# Reading side-chain edits in a minibinder against RsfS

A tryptophan on a beta strand sits in the middle of this site, with hydrophobic side chains nearby and aspartates farther out. It belongs to ribosomal silencing factor RsfS from Planctomycetota, the target of a 79-residue minibinder. All structures and binding outcomes here come from computational prediction, and none has been measured.

Target sequence: MNSESDKQDKTPPPAAPLPQSEAVGSLASPEQIEYSRALAMAAVKCAAENRGQDIILLDLTQQTALFDFFVIASGSSRRQLTAMGEEIDRVLKHEHNERRLSVAGYDESRWIVLDYGNIVVHLFDEETREYYDLESLWADGKQVDISQVVAEASAHMAKLSE

Starting binder: MSEQEELRARLDALSAKLDAGETSRKVLEDGFKWIRDYAKYYEKNKGDTSEAFQELKLGFMEFSREAMKALAENILAGR

Folding the sequences together gives this model.
């Protein structure tokens, strides 16, 4: 079953060592973390452009190698939450070539999880956000200053409304 | 059995249920309770640098990734 790697005349070899800079052999290199930060910031900007509320970005890189960042935002209706999630996914795919690993929660649209591996996006209605209170569960995470990104989103939306 | 060992045993049992596709209300309630119990344990012990502490933290993160998706599909709030 295995060993599909044995069909190598037409396929790339399976396991060349990663040819990289000084970050070789590190899954949580500074470069990886900065890429994850940029990706999470893109999600924050997209949420803000799609009327996301109470947006926070939690830096988990000092706590674990499994997650780099959580993006948490609220929406005012199920339709808006769905639209926000779809736009974030579209932006990350098209502008950052980042594929989503999994999603959950679109059916009820009270809590949508977009899992990209190193970052996870959580979109809530307000009632559900208060009930689960993820911010308290990851209270050791450091909130990142997103004020500039939110300001850029506001400026962009103001231009579109002209 | 230490609090850390008890949390680990409960985590392993809940993970097995989620891996088998069990998303009953009881399983989800127990999963969310486990997450909250871990958060309290973490706050009391966050200065610990031992490998065992870090392994449980990793287990929490992996479990939380799957549990949060199961909870998002089966909202408990207001029930």

The binder's third helix supplies most of the starting contacts, placing Met68, Leu71 and Ala72 against that tryptophan, target Trp111. The second helix and the C-terminal loop supply the rest. Each variant is built from the best design so far and compared with it.

## Position 61 and the target's Leu66 loop

The first variant has tyrosine in place of Phe32 and isoleucine in place of Met61. Our model estimates that the pair diminishes binding. Originally, Phe32 on the second helix rests against target Tyr131 and Tyr132, while Met61 on the third touches target Thr64, Leu66 and Trp138. The variant cannot be placed reliably, so contacts cannot tell us whether the added hydroxyl or the branched side chain is responsible.

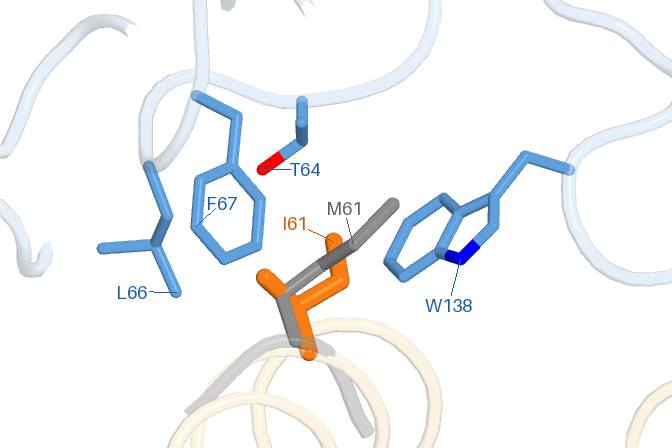
Isoleucine (new, orange) in place of Met61 (old, gray), with target Thr64, Leu66, Phe67 and Trp138 in blue. In every panel, a dashed line is a polar contact in that particular model; the text counts only contacts that most of the models share.

With leucine in place of Met61 and histidine in place of Asn74, the binder is predicted to hold the target less firmly. Loop residue Asn74 has no consistent contact to lose, and leucine keeps methionine's hydrophobicity in a different shape. The modelled arrangement is too uncertain to explain the loss.

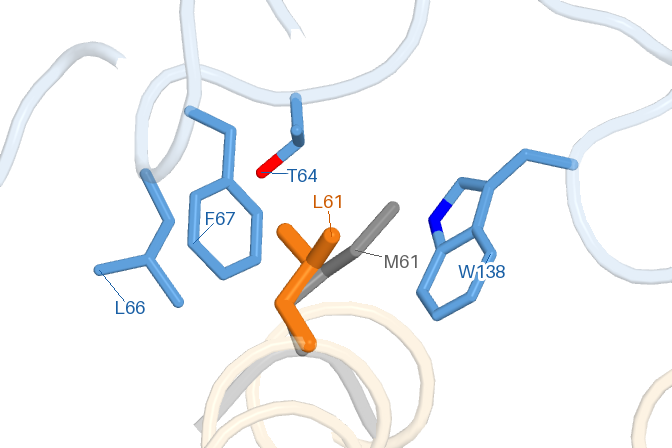
Leucine in place of Met61, overlaid on the earlier pose, near target Thr64, Leu66, Phe67 and Trp138.

Alanine in place of Met61 and valine in place of Ala77 are flagged for a large predicted affinity gain. Ala61 touches only target Leu66, and binder Ser64 loses its contact with target Trp138. In the C-terminal loop, however, Ala77 merely grazed target Tyr131 and Tyr132, whereas Val77 nestles against target Glu127, Thr128 and Tyr131 and makes a backbone hydrogen bond to target Arg110. Better anchoring of the loop, less crowding at 61, or both could account for this. Both edits carry forward.

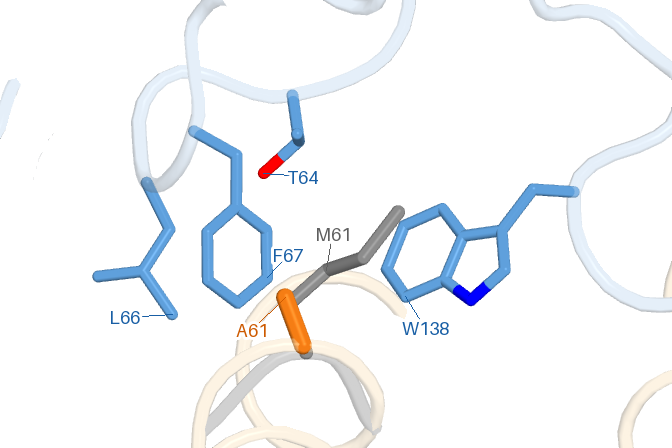
Alanine in place of Met61, with the old binder overlaid on the new pose, near target Thr64, Leu66, Phe67 and Trp138.

Next comes glycine in place of Ala61 with leucine in place of Val77, and its predicted binding is judged far worse. Gly61 only brushes target Leu66 and Phe67. Leu77 keeps target Glu127 and Tyr131 but gives up Thr128 and the Arg110 hydrogen bond. Binder Phe32 also leaves target Tyr131, while binder Gln54 picks up target Val24. Glycine is a plausible culprit, since it removes packing surface and tends to destabilize helices.

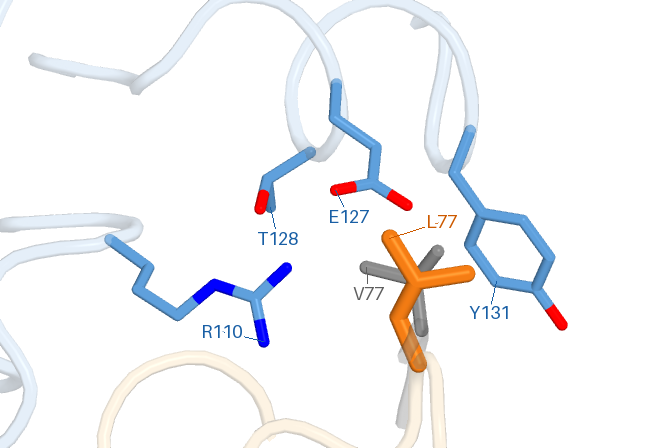
Leucine in place of Val77, with target Arg110, Glu127, Thr128 and Tyr131.

## The second helix and the Asp140 edge

Put simply, tyrosine in place of Ala39 plus histidine in place of Lys46 is expected to make this binder stick far less tightly. Tyr39 leans on target Leu137, which alanine hardly reached, but His46 in the adjoining loop loses lysine's salt bridge to target Asp140. Binder Glu43 no longer sits near that like charge, and binder Lys57 loses its hydrogen bond to the target Gln63 backbone. Histidine is shorter than lysine and mostly neutral, so the lost polar contacts may outweigh the new packing.

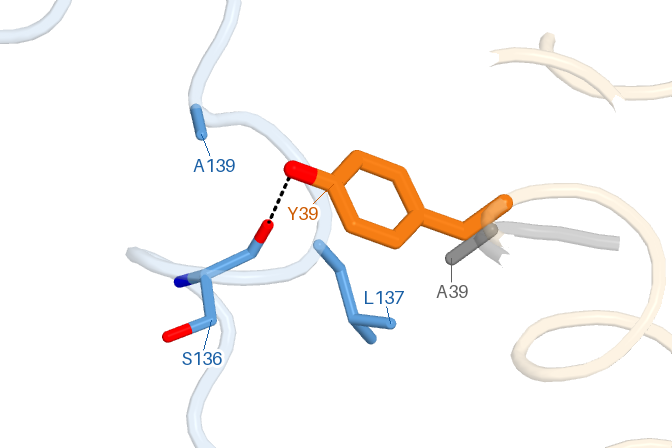
Tyrosine in place of Ala39, with target Ser136, Leu137 and Ala139.

## The third helix across the target's strands

A variant with leucine in place of Gln54 and tryptophan in place of Ala72 may well bind far less tightly, according to the prediction. Gln54 has no regular partner, but Ala72 lies directly against target Ala104 and Trp111. No dependable complex emerges, so a lack of room for the indole is only an inference.

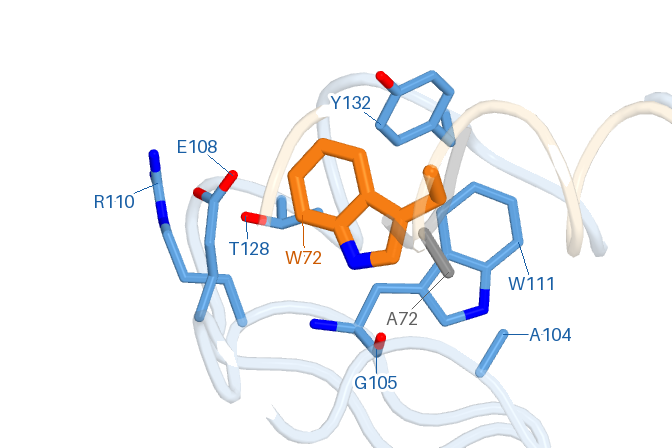
Tryptophan in place of Ala72, overlaid on the earlier pose, near target Ala104, Gly105 and Trp111.

Our model estimates that glycine in place of Phe32 with leucine in place of Lys69 greatly diminishes binding. Gly32 loses the aromatic contacts with target Tyr131 and Tyr132 and only skims Leu137. Leu69 still covers target Ala104 and Val113 and touches Ser102, but it cannot make lysine's hydrogen bond to Ser102 or salt bridge to Asp115. The polar contacts of binder Lys46 and Lys57 disappear too. Either edit could be costly.

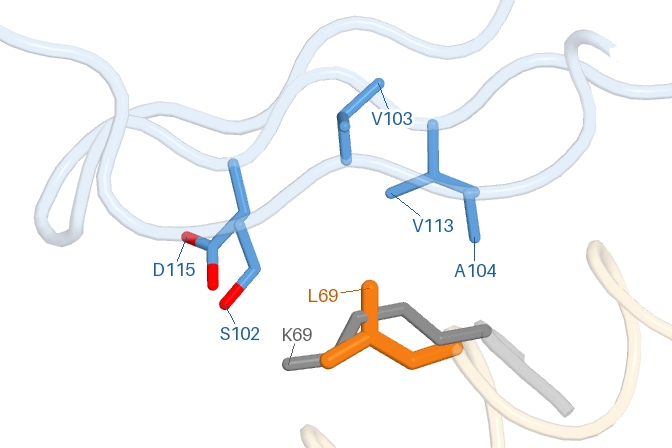
Leucine in place of Lys69, with target Ser102, Ala104, Val113 and Asp115.

With arginine in place of Lys69 and alanine in place of Leu76, the modelled binder holds the target far less firmly. Arginine preserves the bonds to target Ser102 and Asp115 but loses Val113. Ala76 lacks the backbone hydrogen bond to target Tyr132 and scarcely reaches Arg110, while binder Phe32, Glu73 and Ile75 each lose a packing contact. Since alanine has the same backbone groups as leucine, the missing bond suggests that the loop has moved.

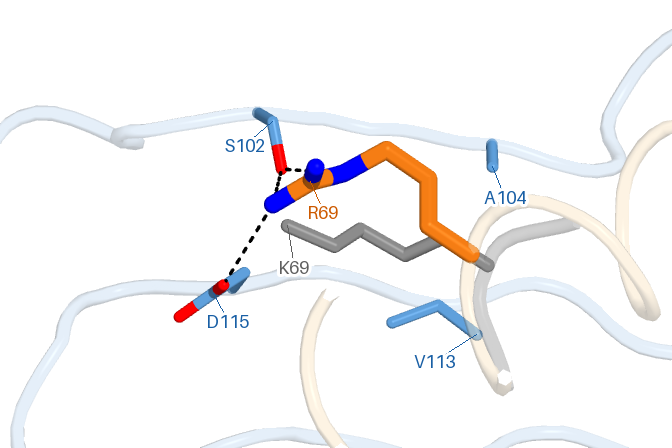
Arginine in place of Lys69, with target Ser102, Ala104, Val113 and Asp115.

Phenylalanine in place of Arg36 and asparagine in place of Lys69 are flagged for a large predicted affinity loss. Phe36 on the second helix makes fuller contact with target Leu137 than arginine did, but Asn69 retains only target Ala104. The binder shifts, separating its Phe32 from target Tyr131 and its Lys46 from target Asp140. Short, neutral asparagine seems a poor partner for target Asp115, though Phe36 may also contribute to the shift.

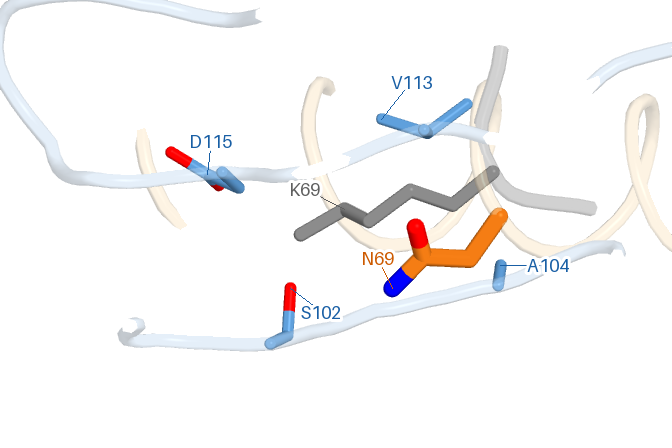
Asparagine in place of Lys69, with target Ser102, Ala104, Val113 and Asp115.

## Around target Trp111

Another variant carries arginine in place of Met68 and glutamate in place of Leu76. Its computed binding is judged far worse. Met68 normally lies among target Trp111, His122 and Leu134, where burying a charge would probably be expensive, and glutamate could disturb the loop beside target Tyr132. With no trustworthy placement, neither idea can be checked.

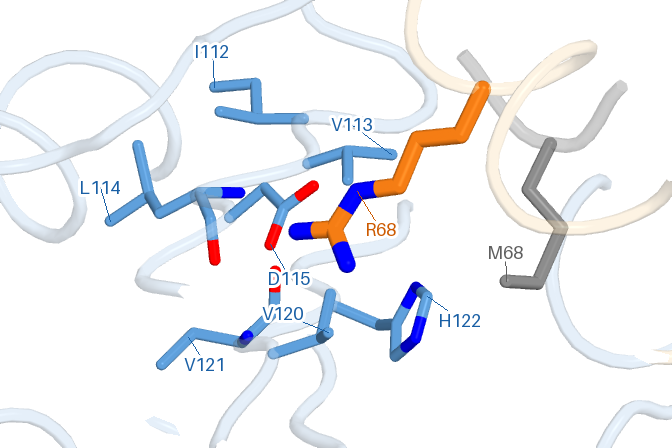
Arginine in place of Met68, overlaid on the earlier pose, near target Val113, Asp115, Val120 and His122.

Put simply, phenylalanine in place of Met68 plus glutamate in place of Ala72 is predicted to make the binder stick far less tightly. Both original residues touch target Trp111. One edit swaps a flexible chain for a rigid ring, and the other puts a charge where a methyl group fitted. Either might spoil the fit, but the new contacts are unresolved.

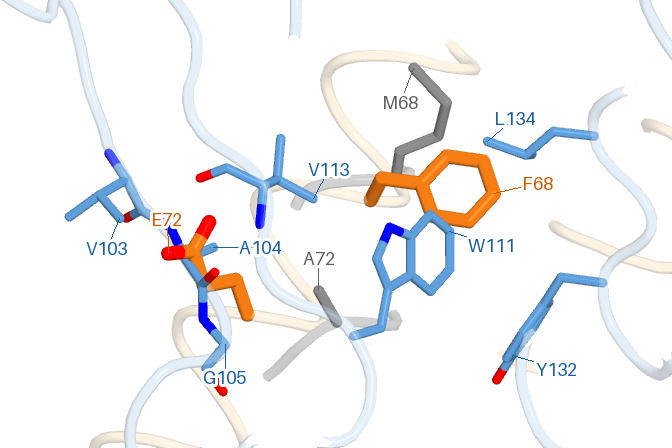
Phenylalanine in place of Met68 and glutamate in place of Ala72, overlaid on the earlier pose, near target Ala104, Trp111 and Leu134.

The prediction for valine in place of Phe60 with tyrosine in place of Ala72 is that it may well bind far less tightly. Valine removes the ring that rested on target Trp138, tyrosine adds bulk beside target Ala104 and Trp111, and the binder finds no convincing position. The tryptophan, glutamate and tyrosine results together suggest little room at 72, although each comes with a second edit.

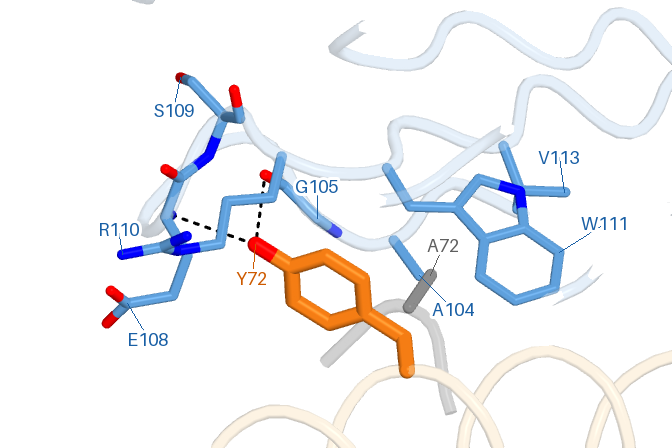
Tyrosine in place of Ala72, with target Ala104, Gly105, Arg110 and Trp111.

## The C-terminal loop and the start of the third helix

Our model estimates that asparagine in place of Gln54 with leucine in place of Val77 leaves binding about the same. Neither residue at 54 engages the target consistently. Leu77 again loses target Thr128 and the Arg110 hydrogen bond, but binder Ile75 gains a backbone hydrogen bond to target Glu108 and contact with target Tyr132, perhaps compensating. Leucine's tolerance here points toward Gly61 as the problem in the earlier pairing. Neither edit is carried forward.

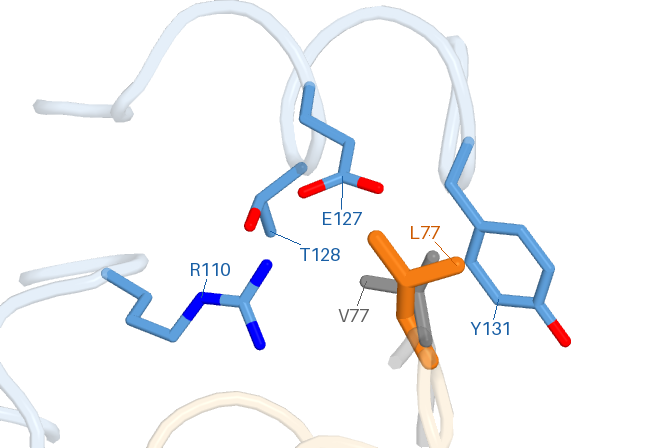
Leucine in place of Val77, beside target Arg110, Glu127, Thr128 and Tyr131.

With alanine in place of Glu62 and isoleucine in place of Arg79, the binder is expected to hold the target less firmly. Glu62 lies against target Leu66, which alanine hardly touches, while neither residue at 79 has a lasting contact. Glutamate's methylene groups may supply useful packing, though an effect of the terminal edit cannot be excluded.

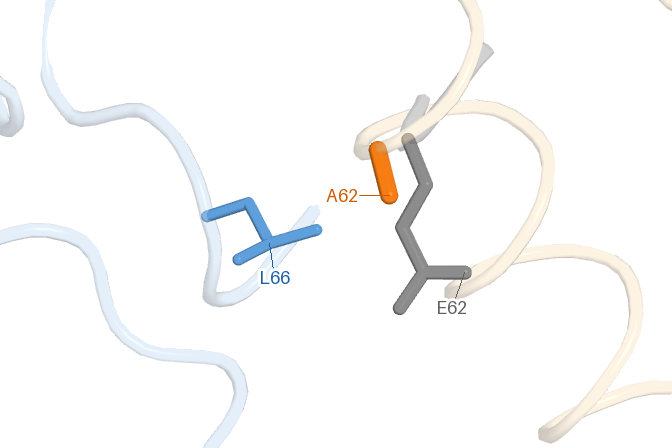
Alanine in place of Glu62, with target Leu66.

## The hydrophobic face of the helices

Valine in place of Ala61 and tryptophan in place of Met68 are flagged for a large computed affinity loss. Val61 touches target Phe67 as well as Leu66. Trp68 keeps target Trp111 and His122 and reaches Phe67 and Phe70, but loses Leu134. Farther along, binder Lys69 leaves target Val113, and binder Glu73 loses its hydrogen bond to the target Gly105 backbone. The extra bulk may keep the helix from seating along its length.

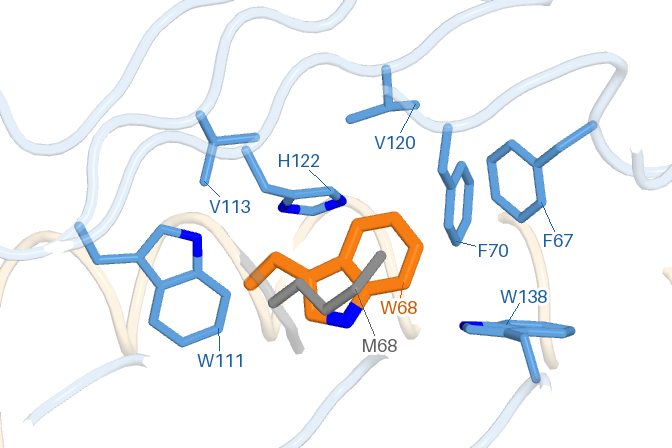
Tryptophan in place of Met68, with target Phe67, Phe70, Trp111 and His122.

For leucine in place of Phe60 with isoleucine in place of Glu73, predicted binding is judged far worse. Glu73 sits near a like charge, target Asp107, but also touches target Ala104 and hydrogen-bonds to the Gly105 backbone. Isoleucine removes the charge along with any side-chain hydrogen bonding, and Leu60 offers target Trp138 no aromatic ring. The complex is too poorly defined to separate these effects.

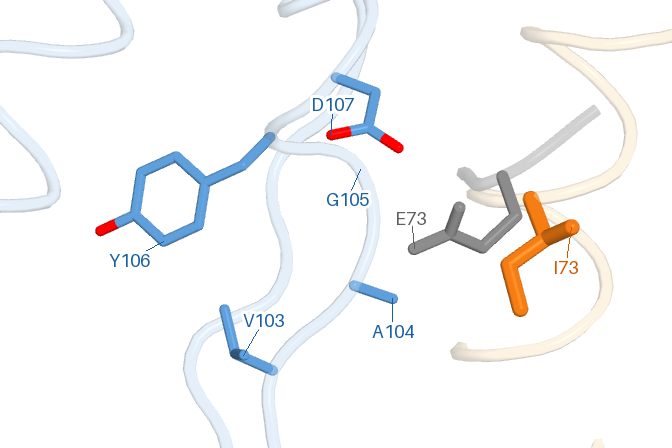
Isoleucine in place of Glu73, with target Ala104, Gly105 and Asp107.

Put simply, leucine in place of Ile35 plus methionine in place of Leu71 is predicted to make the binder stick more tightly. The partners are unchanged: target Leu137 for position 35 on the second helix, and target Trp111 and Tyr132 for position 71 on the third. The new contacts are in the loop, where binder Ile75 meets target Thr128 and binder Leu76 meets target Tyr131 and Tyr132. Subtle reshaping may let that loop settle closer, though neither edit can take the credit alone. Both are kept.

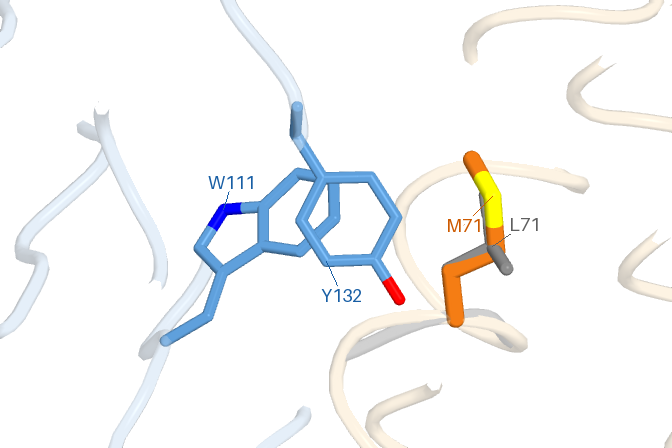
Methionine in place of Leu71, with target Trp111 and Tyr132.

## The whole interface

The best design overall has leucine in place of Ile35, alanine in place of Met61, methionine in place of Leu71 and valine in place of Ala77. Its predicted binding is far better than that of the starting binder, and its interface is modelled with confidence.

Final binder: MSEQEELRARLDALSAKLDAGETSRKVLEDGFKWLRDYAKYYEKNKGDTSEAFQELKLGFAEFSREAMKAMAENILVGR

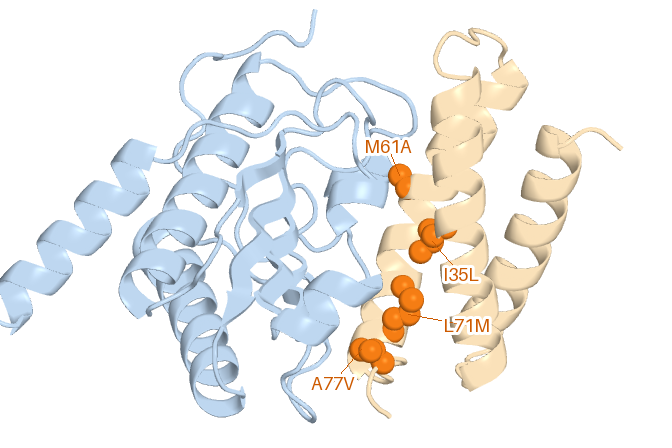
The final complex, with the target pale blue, the binder pale orange and side chains that differ from the start as orange spheres.

Because the edits all come in pairs, preferences at single positions remain inferences. Around target Trp111, the predictions favor flexible hydrophobic side chains at binder positions 68 and 71, both methionine here, and a small alanine at 72. They also favor alanine at 61 and glutamate at 62 against target Leu66, aromatic rings at 32 and 60 against the target's tyrosine pair and Trp138, and leucine at 35 against target Leu137. In the binder's loop, hydrophobic Ile75, Leu76 and Val77 cover the surface around target Thr128, Tyr131 and Tyr132, with leucine apparently tolerable at 77.

Among polar contacts, the predictions favor keeping binder Arg65 and Lys69 paired with target Asp115, binder Tyr42 and Lys46 with target Asp140, and binder Glu73 with the target Gly105 backbone. They argue against bulk or charge at 72, a ring or charge at 68, glycine or larger side chains at 61, replacing Lys69, and stripping the rings from 32 or 60. Overall, they favor a close fit in which added hydrophobic contact leaves the existing polar contacts intact.